A nanobody against a Burkholderiaceae surface antigen domain

The target, a surface antigen domain-containing protein from Burkholderiaceae, offers a site where leucines and aromatic rings lie among polar amides and exposed backbone. A binder has to cover the oily groups while replacing the hydrogen bonds to water that the polar ones give up. All structures here are computed, as is every verdict on whether an edit helps, harms or preserves binding.

Target sequence: MPSLHRAPARACIRTTVAVAFAAASAGAFAANLGFLNNTPITYMKQRDLQALNKAAQTALDTKKDGESLDWNNEGTGNTVAINGTVTPHETFDSDGLKCRKITLVANAKGQTQTWAPTACKQADGKWKLKKQ

Starting nanobody: QVQLQESGGGLVQAGGSLRLSCTTSGLDFIGPVLSWFRQAPGEEREFVGAILILDGRTDYADSVKGRFTISRDNAKNTFYLQMNSLKTEDTAVYYCAASYNVSSAYRLLPDYWGQGTQVTVSS

Predicted starting complex, target first:
Amino acid sequence: MPSLHRAPARACIRTTVAVAFAAASAGAFAANLGFLNNTPITYMKQRDLQALNKAAQTALDTKKDGESLDWNNEGTGNTVAINGTVTPHETFDSDGLKCRKITLVANAKGQTQTWAPTACKQADGKWKLKKQ
Amino acid sequence: QVQLQESGGGLVQAGGSLRLSCTTSGLDFIGPVLSWFRQAPGEEREFVGAILILDGRTDYADSVKGRFTISRDNAKNTFYLQMNSLKTEDTAVYYCAASYNVSSAYRLLPDYWGQGTQVTVSS
């Protein structure tokens, strides 16, 4: 006695959900900055700047006026060797903040660049550049 | 984590002035190039001006030279775009940006962007 009750065949319809990714049109933007020409800062990438920032913070916190701290970019992954010094010069009070002049030196590719900004210690303990 | 936020956009009459602010967080104080860009409807984003935080040197697009000035207040983690003698062609969304990477042709390549603020200059 043949009983032919079969379940209805399911066609497995693959529903391909086409997720339309709206490509953000973040085109590369370029602007020529001639004031950076022929200076060590043009060889510095983010990790190299972080190395300099760390050295400057350490010097501002721990070095006497006139006492230098050496820095370099070893371990940053940059194939351009960069080195220099950071030296606090003058410690004074301004607007209720402890401030220090600091000389920053970077050497790269046989060129030397020097900055001499003033930094002031904020209430949160971080150093920030003073308006010159 | 670097964050940038613009403010101060609005409606202004031609010939007028407006100051934009960019509040920053997470930037190193020996830091990147800070810049302003703008985008008009249907146009590509274009450079307006830049400042190197460390020494205050600036440069500007030819279309805004003499009318726009960038300044900073590092204690407030803020930099500004002062826009004077505004023209209807200055109407755009204005973006602040930060760049740690400068290409071999000294081209500015922003790594971080704000969300933008609308400036509308009416005749």
């Amino acid at each position: 006695m043949p009983s032919l009750h079969r379940a209805p065949a399911r066609a497995c319809i693959r529903t391909t959900v086409a997720v339309a990714f709206a490509a953000a049109s973040a085109g590369a933007f370029a602007a020529n900055l001639g004031f950076l020409n022929n200076t060590p800062i043009t060889y510095m990438k983010q990790r190299d700047l972080q190395a300099l920032n760390k050295a400057a913070q350490t010097a501002l916190d721990t070095k006497k006026d006139g006492e230098s701290l050496d820095w370099n970019n070893e371990g940053t992954g940059n194939t351009v060797a960069i080195n220099g010094t950071v030296t606090p010069h003058e410690t004074f009070d301004s607007d209720g903040l402890k401030c220090r002049k600091i000389t920053l030196v970077a050497n790269a590719k046989g060129q030397t660049q020097t900055w001499a900004p003033t930094a002031c210690k904020q209430a949160d303990g971080k150093w920030k550049l003073k308006k010159q | 984590q670097v964050q940038l936020q613009e403010s101060g956009g609005g409606l202004v009459q031609a010939g007028g002035s407006l100051r934009l602010s960019c509040t920053t967080s997470g930037l190193d104080f020996i830091g990147p190039v800070l810049s302003w860009f703008r985008q008009a409807p249907g146009e590509e984003r274009e450079f307006v001006g830049a400042i190197l935080i460390l020494d205050g040197r600036t440069d500007y697009a030819d279309s805004v030279k003499g009318r726009f000035t960038i300044s900073r207040d590092n204690a407030k983690n803020t930099f500004y775009l002062q826009m004077n003698s505004l023209k209807t062609e200055d109407t755009a969304v204005y973006y602040c940006a930060a760049s740690y990477n400068v290409s071999s042709a000294y081209r500015l390549l922003p790594d971080y962007w704000g969300q933008g603020t609308q400036v509308t200059v009416s005749s």

Numbering runs sequentially along each chain, without antibody conventions. Each trial edits the nanobody's working design, the best so far, and is compared with it.

The opening trial is Y106F, which removes the hydroxyl from a CDR3 tyrosine resting against target N37. The variant is predicted to preserve affinity and is not kept. The phenylalanine only grazes target A31, suggesting that neither the hydroxyl nor the old contact contributes much.

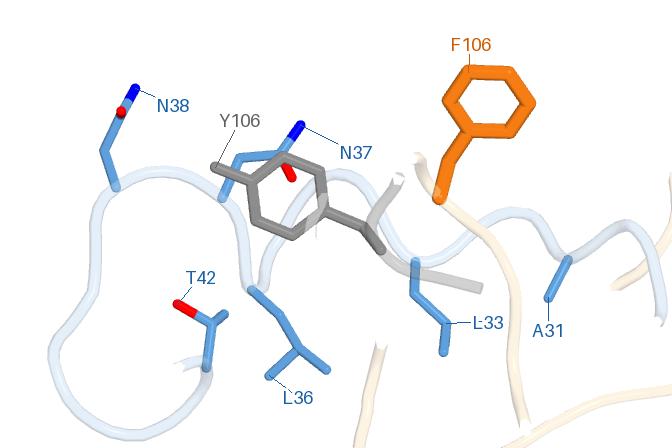
Y106F near target A31 and N37, with the old side chain gray, the new one orange and target residues blue. Throughout, dashed lines are the polar contacts of just the one model drawn; the text goes by what most predictions agree on, which may be fewer bonds.

I30N and V33L both alter CDR1. The isoleucine lies against target L52, N53 and L104, its backbone hydrogen-bonded to N53, while the valine touches target L33. The pair is predicted to leave a poorer binder and is dropped. The new leucine keeps the valine's contact. The asparagine bonds to the backbone of target L49 but abandons L52 and L104, probably a bad exchange in such nonpolar surroundings.

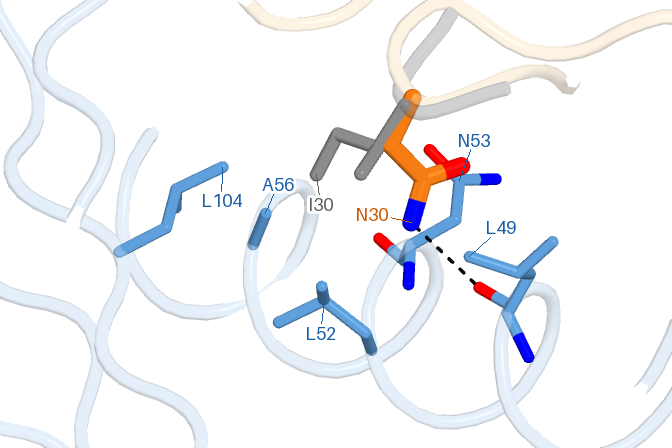
I30N among target L49, L52, N53 and L104.

S104R replaces a CDR3 serine that has no lasting contact with the target. In the model this variant matches the working design, which stays unchanged. The arginine reaches target Y43, but that contact alone apparently adds little.

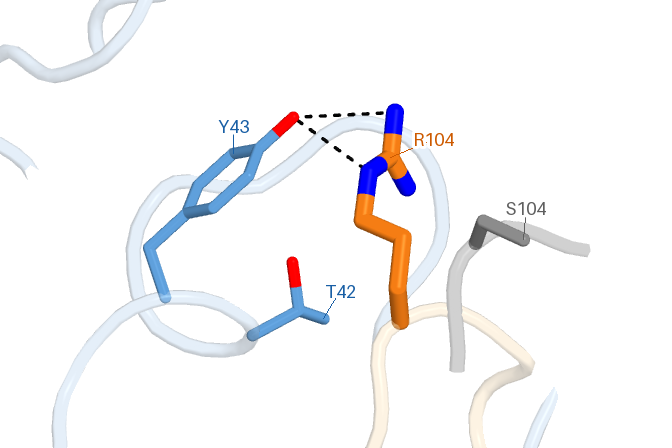
S104R beside target T42 and Y43.

Next come R57Q and Y106G. The CDR2 arginine leans on target F35 and bonds to its backbone, and the tyrosine meets target N37. With these edits the binder likely ranks above the working design, and both are carried forward. The glutamine retains the F35 contact without the bond, while the glycine forms a backbone-to-backbone hydrogen bond with target L33. Removing the ring may let the two chains approach, though the edits' shares cannot be separated.

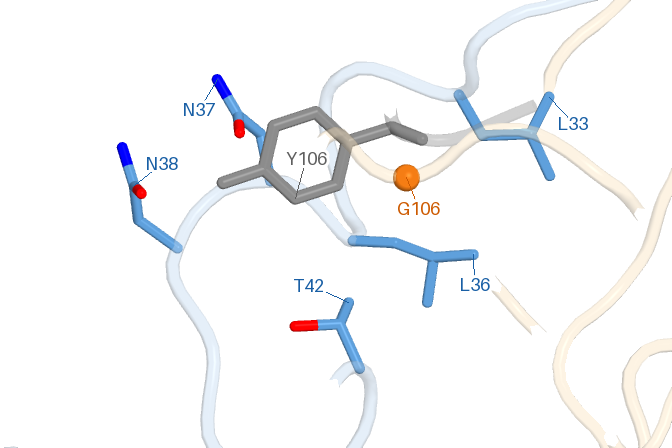
Y106G near target L33, L36 and N37.

I30L is combined with S104R. The isoleucine still contacts target L52, N53 and L104, and the serine now brushes target N37, N38, T42 and Y43. The variant is predicted to enhance affinity and becomes the working design. The binder shifts its pose, and the leucine adds target L129 to the isoleucine's contacts. The arginine lies against target Y43, with a backbone bond to N38. Its earlier neutrality points toward the leucine, but the surrounding design has changed, so either edit may contribute.

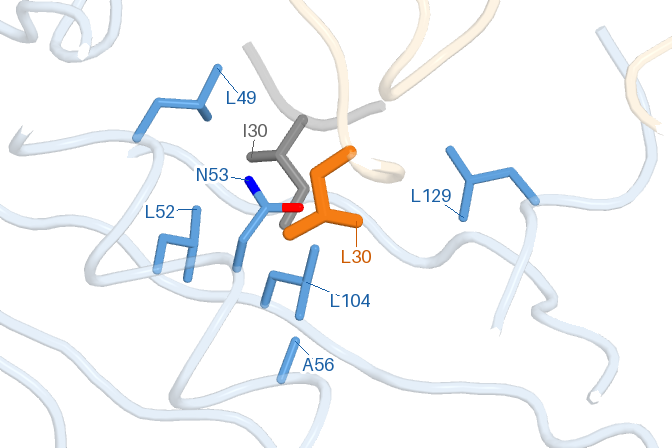
I30L among target L52, N53, L104 and L129.

D28Q and F29H return to CDR1. The aspartate touches target N53. The phenylalanine bonds to N53 through its backbone and contacts a broad patch including target A56, Q57, L60, W127 and L129. Weaker binding is predicted, and the pair is discarded. The glutamine bonds to the backbone of target Q50, the histidine touches only K128, and binder L30 loses its bond to N53. A smaller, more polar ring is probably a poor substitute on this largely hydrophobic patch.

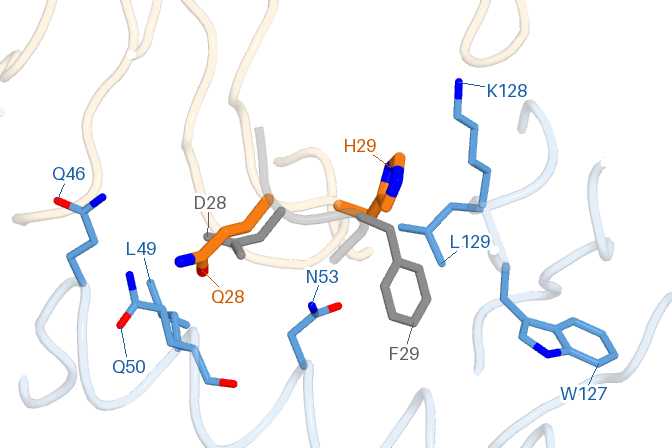
F29H and D28Q near target Q50, N53, W127 and K128.

A105S and L108F fall in CDR3. The alanine skims target N32, L33 and N37, while the leucine contacts L33 and pairs its backbone with that of target A31. Modelled binding equals that of the working design, so neither is adopted. The serine remains peripheral, and the phenylalanine keeps the backbone bond while also resting on A31. The ring seems tolerated here without being useful.

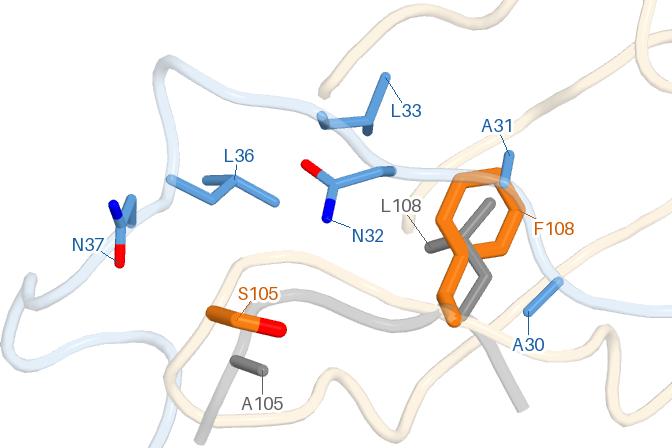
L108F and A105S beside target A31, N32, L33 and N37.

F29P and V102D replace the binder phenylalanine beside target W127 and a CDR3 valine that meets target L36 and T42. The binder likely falls far below the working design. The pose moves, the proline touches only target N53, and the aspartate hardly reaches the valine's partners. Backbone bonds from binder positions 29, 30 and 104 disappear. Proline lacks both an aromatic ring and a backbone NH, and a carboxylate is costly beside leucine, so either edit could be responsible.

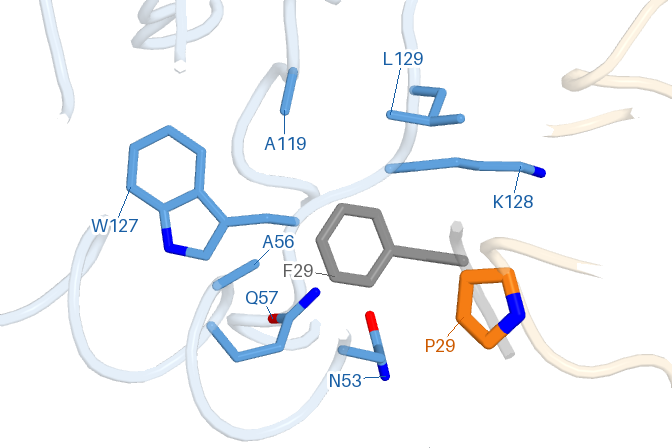
F29P near target N53, Q57, W127 and L129.

P32F and G106T change a CDR1 proline that grazes target L49 and the glycine bonded to target L33. The variant is predicted to lower affinity and is set aside. In a shifted pose, the phenylalanine finds no stable partner, and the threonine makes only glancing contacts, without the L33 bond. Like the aromatic residues at this position earlier, threonine may keep the backbones apart.

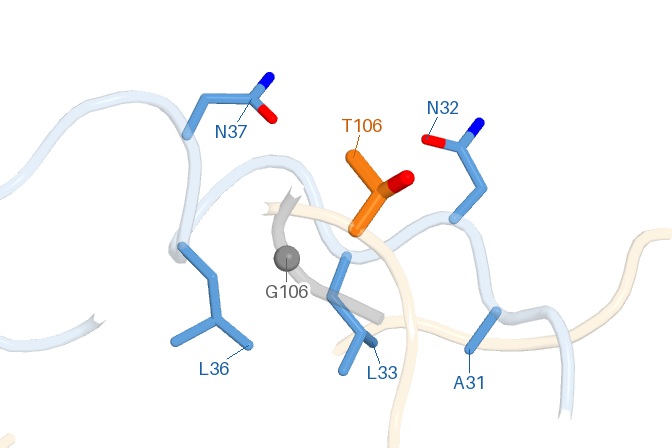
G106T near target A31, N32, L33 and N37.

Y100R accompanies L108F. The CDR3 tyrosine lies across target Q46 and L49, and the leucine sits by target A31 and L33. The result is predicted to be a much poorer binder. The arginine keeps Q46 but loses L49, and binder R104 loses its backbone bond to target N38. The phenylalanine sits as it did in its neutral trial, so suspicion falls on exchanging the tyrosine's flat ring for a flexible, charged chain.

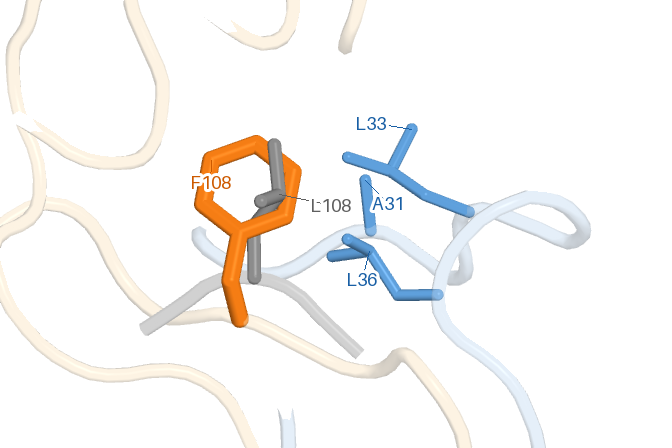
L108F beside target A31, L33 and L36.

A50L and G56A enlarge two CDR2 residues, an alanine touching target L33 and a glycine just reaching target Q132. This variant underperforms the working design in the model. Both new side chains contact those same partners, but the pose changes, separating binder F47, L52 and D55 from target L33, I41 and W115, respectively. The added bulk may displace neighbors that already fit.

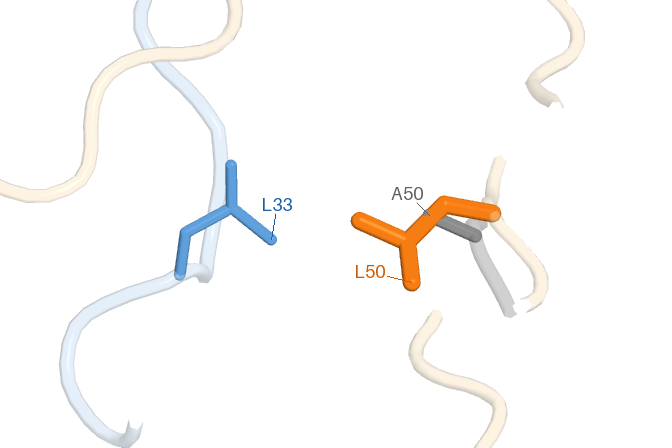
A50L beside target L33.

D59L and R104I remove two charges. The CDR2 aspartate contacts target L33 and F35, while the arginine lies on target Y43 with its backbone bonded to N38. The binder likely ranks below the working design. The leucine retains only L33, the isoleucine keeps Y43 without the N38 bond, and the pose shifts. More hydrophobic side chains apparently do not make up for the disturbed fit.

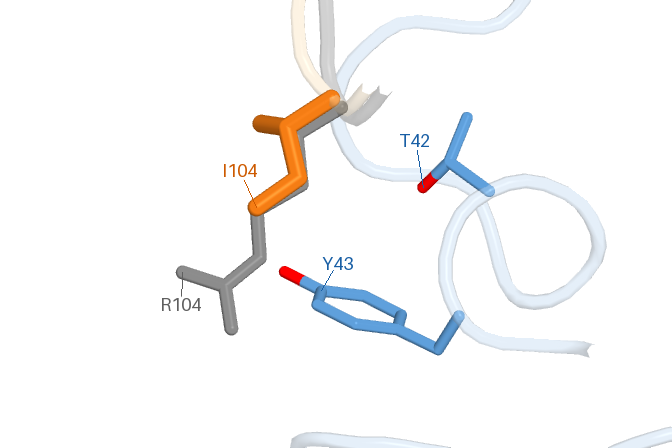
R104I beside target T42 and Y43.

P32Y and Y100L alter the proline at the edge of target L49 and the tyrosine spanning target Q46 and L49. Predicted affinity falls. The new tyrosine has no persistent contact, and the leucine, like arginine before it, holds Q46 but misses L49. Binder F29 and R104 also lose their backbone bonds. This is consistent with a preference for a ring at position 100, although the proline's loss may matter too.

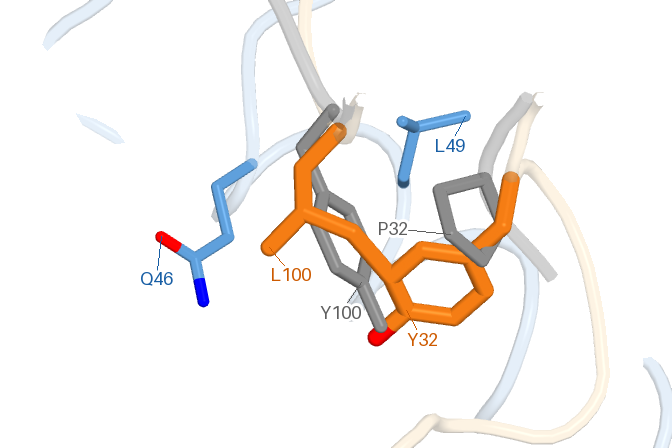
Y100L and P32Y near target Q46 and L49.

P32K is paired with S103F, which replaces a CDR3 serine lightly touching target T42. The proline, as before, grazes target L49. The pair is expected to leave a poorer binder. The lysine contacts target I41 and L49 and bonds to the backbones of I41 and M44, while the phenylalanine finds no regular partner. The pose shifts, and binder R104 again loses its N38 bond. Every proline replacement has come in an unfavorable pair, hinting that its rigidity supports the loop.

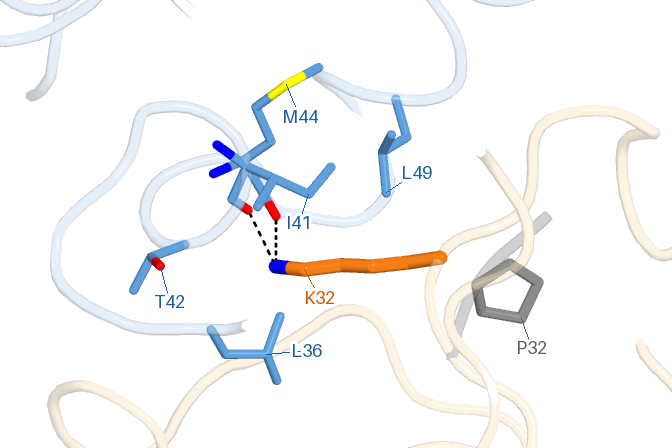
P32K among target I41, M44 and L49.

A50L and L108F enlarge two residues that both contact target L33. Modelled binding is weaker than the working design's. Both still touch L33, but the pose moves, the backbone bond to target A31 disappears, and binder L52 and D59 leave target F35. Since both A50L variants shift and fare worse, crowding at position 50 is a plausible cause.

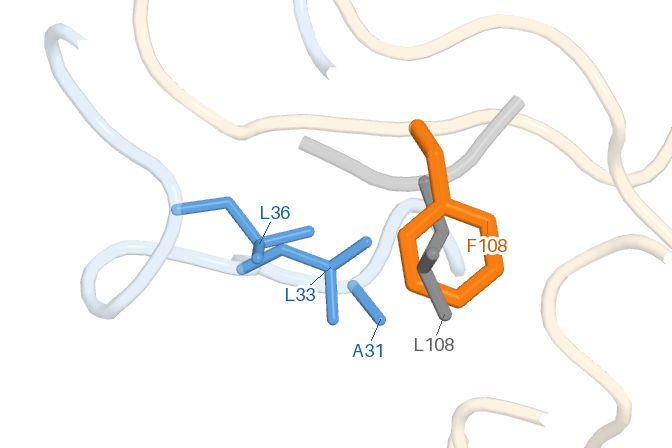
L108F near target A31, L33 and L36.

L54W changes a CDR2 leucine whose partner is target W115. With this edit the binder likely ranks above the working design, and it is carried forward. The tryptophan keeps W115, adds target I41, L49, L52 and L104, and bonds through its backbone to Q132. The broad indole appears to fill a hydrophobic hollow that leucine left partly empty, and as the sole edit it earns the credit.

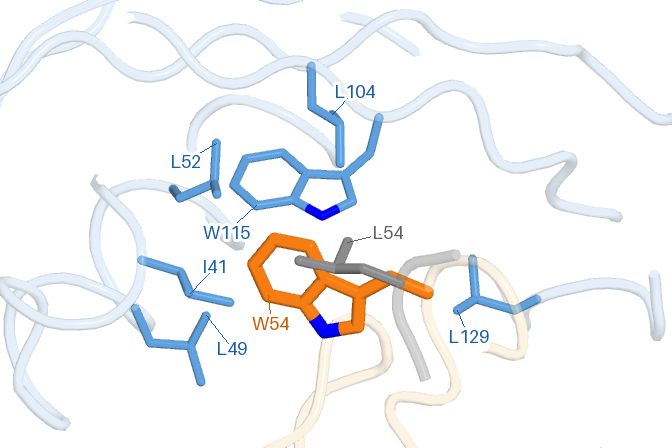
L54W among target I41, L49, L52, L104 and W115.

D28Y and P110S replace the aspartate against target N53 and a CDR3 proline with no sustained target contact. The variant is predicted to lower affinity sharply. The tyrosine spreads over target Q46, L49, Q50 and N53, the serine stays uninvolved, and binder I53 leaves target L129. These contacts do not explain so large a loss, though removing the proline might loosen CDR3.

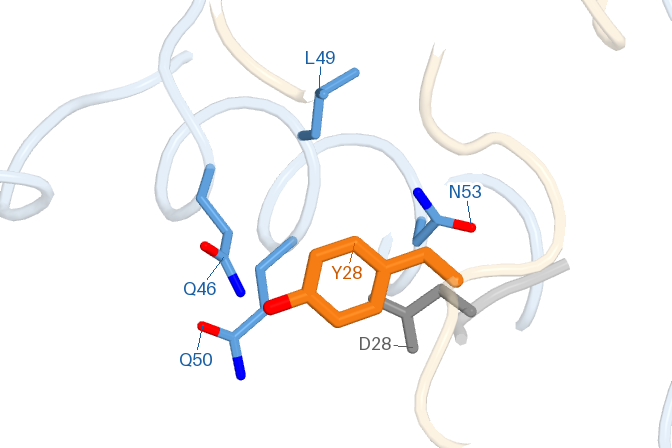
D28Y near target Q46, L49, Q50 and N53.

G31A adds a methyl group to a CDR1 glycine that only brushes target L49. This single edit is predicted to leave a far poorer binder. The alanine makes no steady contact. Binder P32 settles against target I41 and L49, while binder L52, D59 and A75 lose their interactions with target I41, F35 and K128, respectively. The loop may need a backbone geometry that glycine adopts far more easily than alanine.

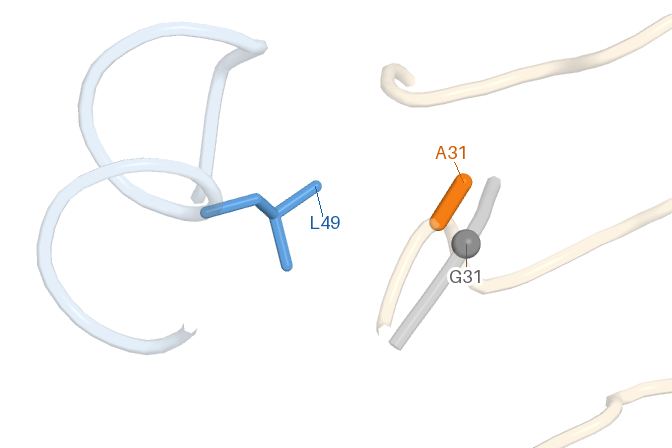
G31A near target L49.

The best design overall carries I30L, L54W, R57Q, S104R and Y106G. It is predicted to bind far better than the starting nanobody, with a confidently modelled interface.

Final sequence: QVQLQESGGGLVQAGGSLRLSCTTSGLDFLGPVLSWFRQAPGEEREFVGAILIWDGQTDYADSVKGRFTISRDNAKNTFYLQMNSLKTEDTAVYYCAASYNVSRAGRLLPDYWGQGTQVTVSS

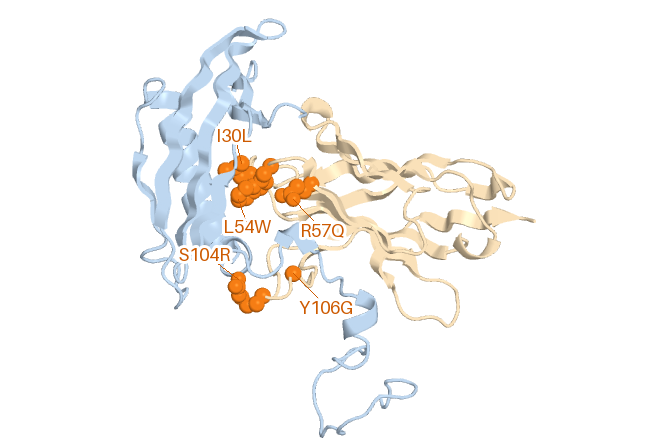
The final complex, with the target pale blue, the binder pale orange and side chains that differ from the start as orange spheres.

The predictions favor a binder that fills the target's hydrophobic surface from CDR1 and CDR2. The clearest preference is tryptophan at binder position 54, between target I41, L49, L52, L104 and W115. Paired edits also support leucine at 30, phenylalanine at 29 against target W127 and L129, and tyrosine at 100 over target Q46 and L49. Backbone hydrogen bonds complete the fit, with binder F29 and L30 engaging target N53, and binder R104, G106 and L108 engaging target N38, L33 and A31, respectively.

The predictions also favor keeping glycine at binder position 31 and, less certainly, proline at 32 and 110 and a small residue at 50. They argue against polar replacements at binder positions 29, 30 and 102, and against bulk that gains a local contact while pulling the rest of the interface out of place.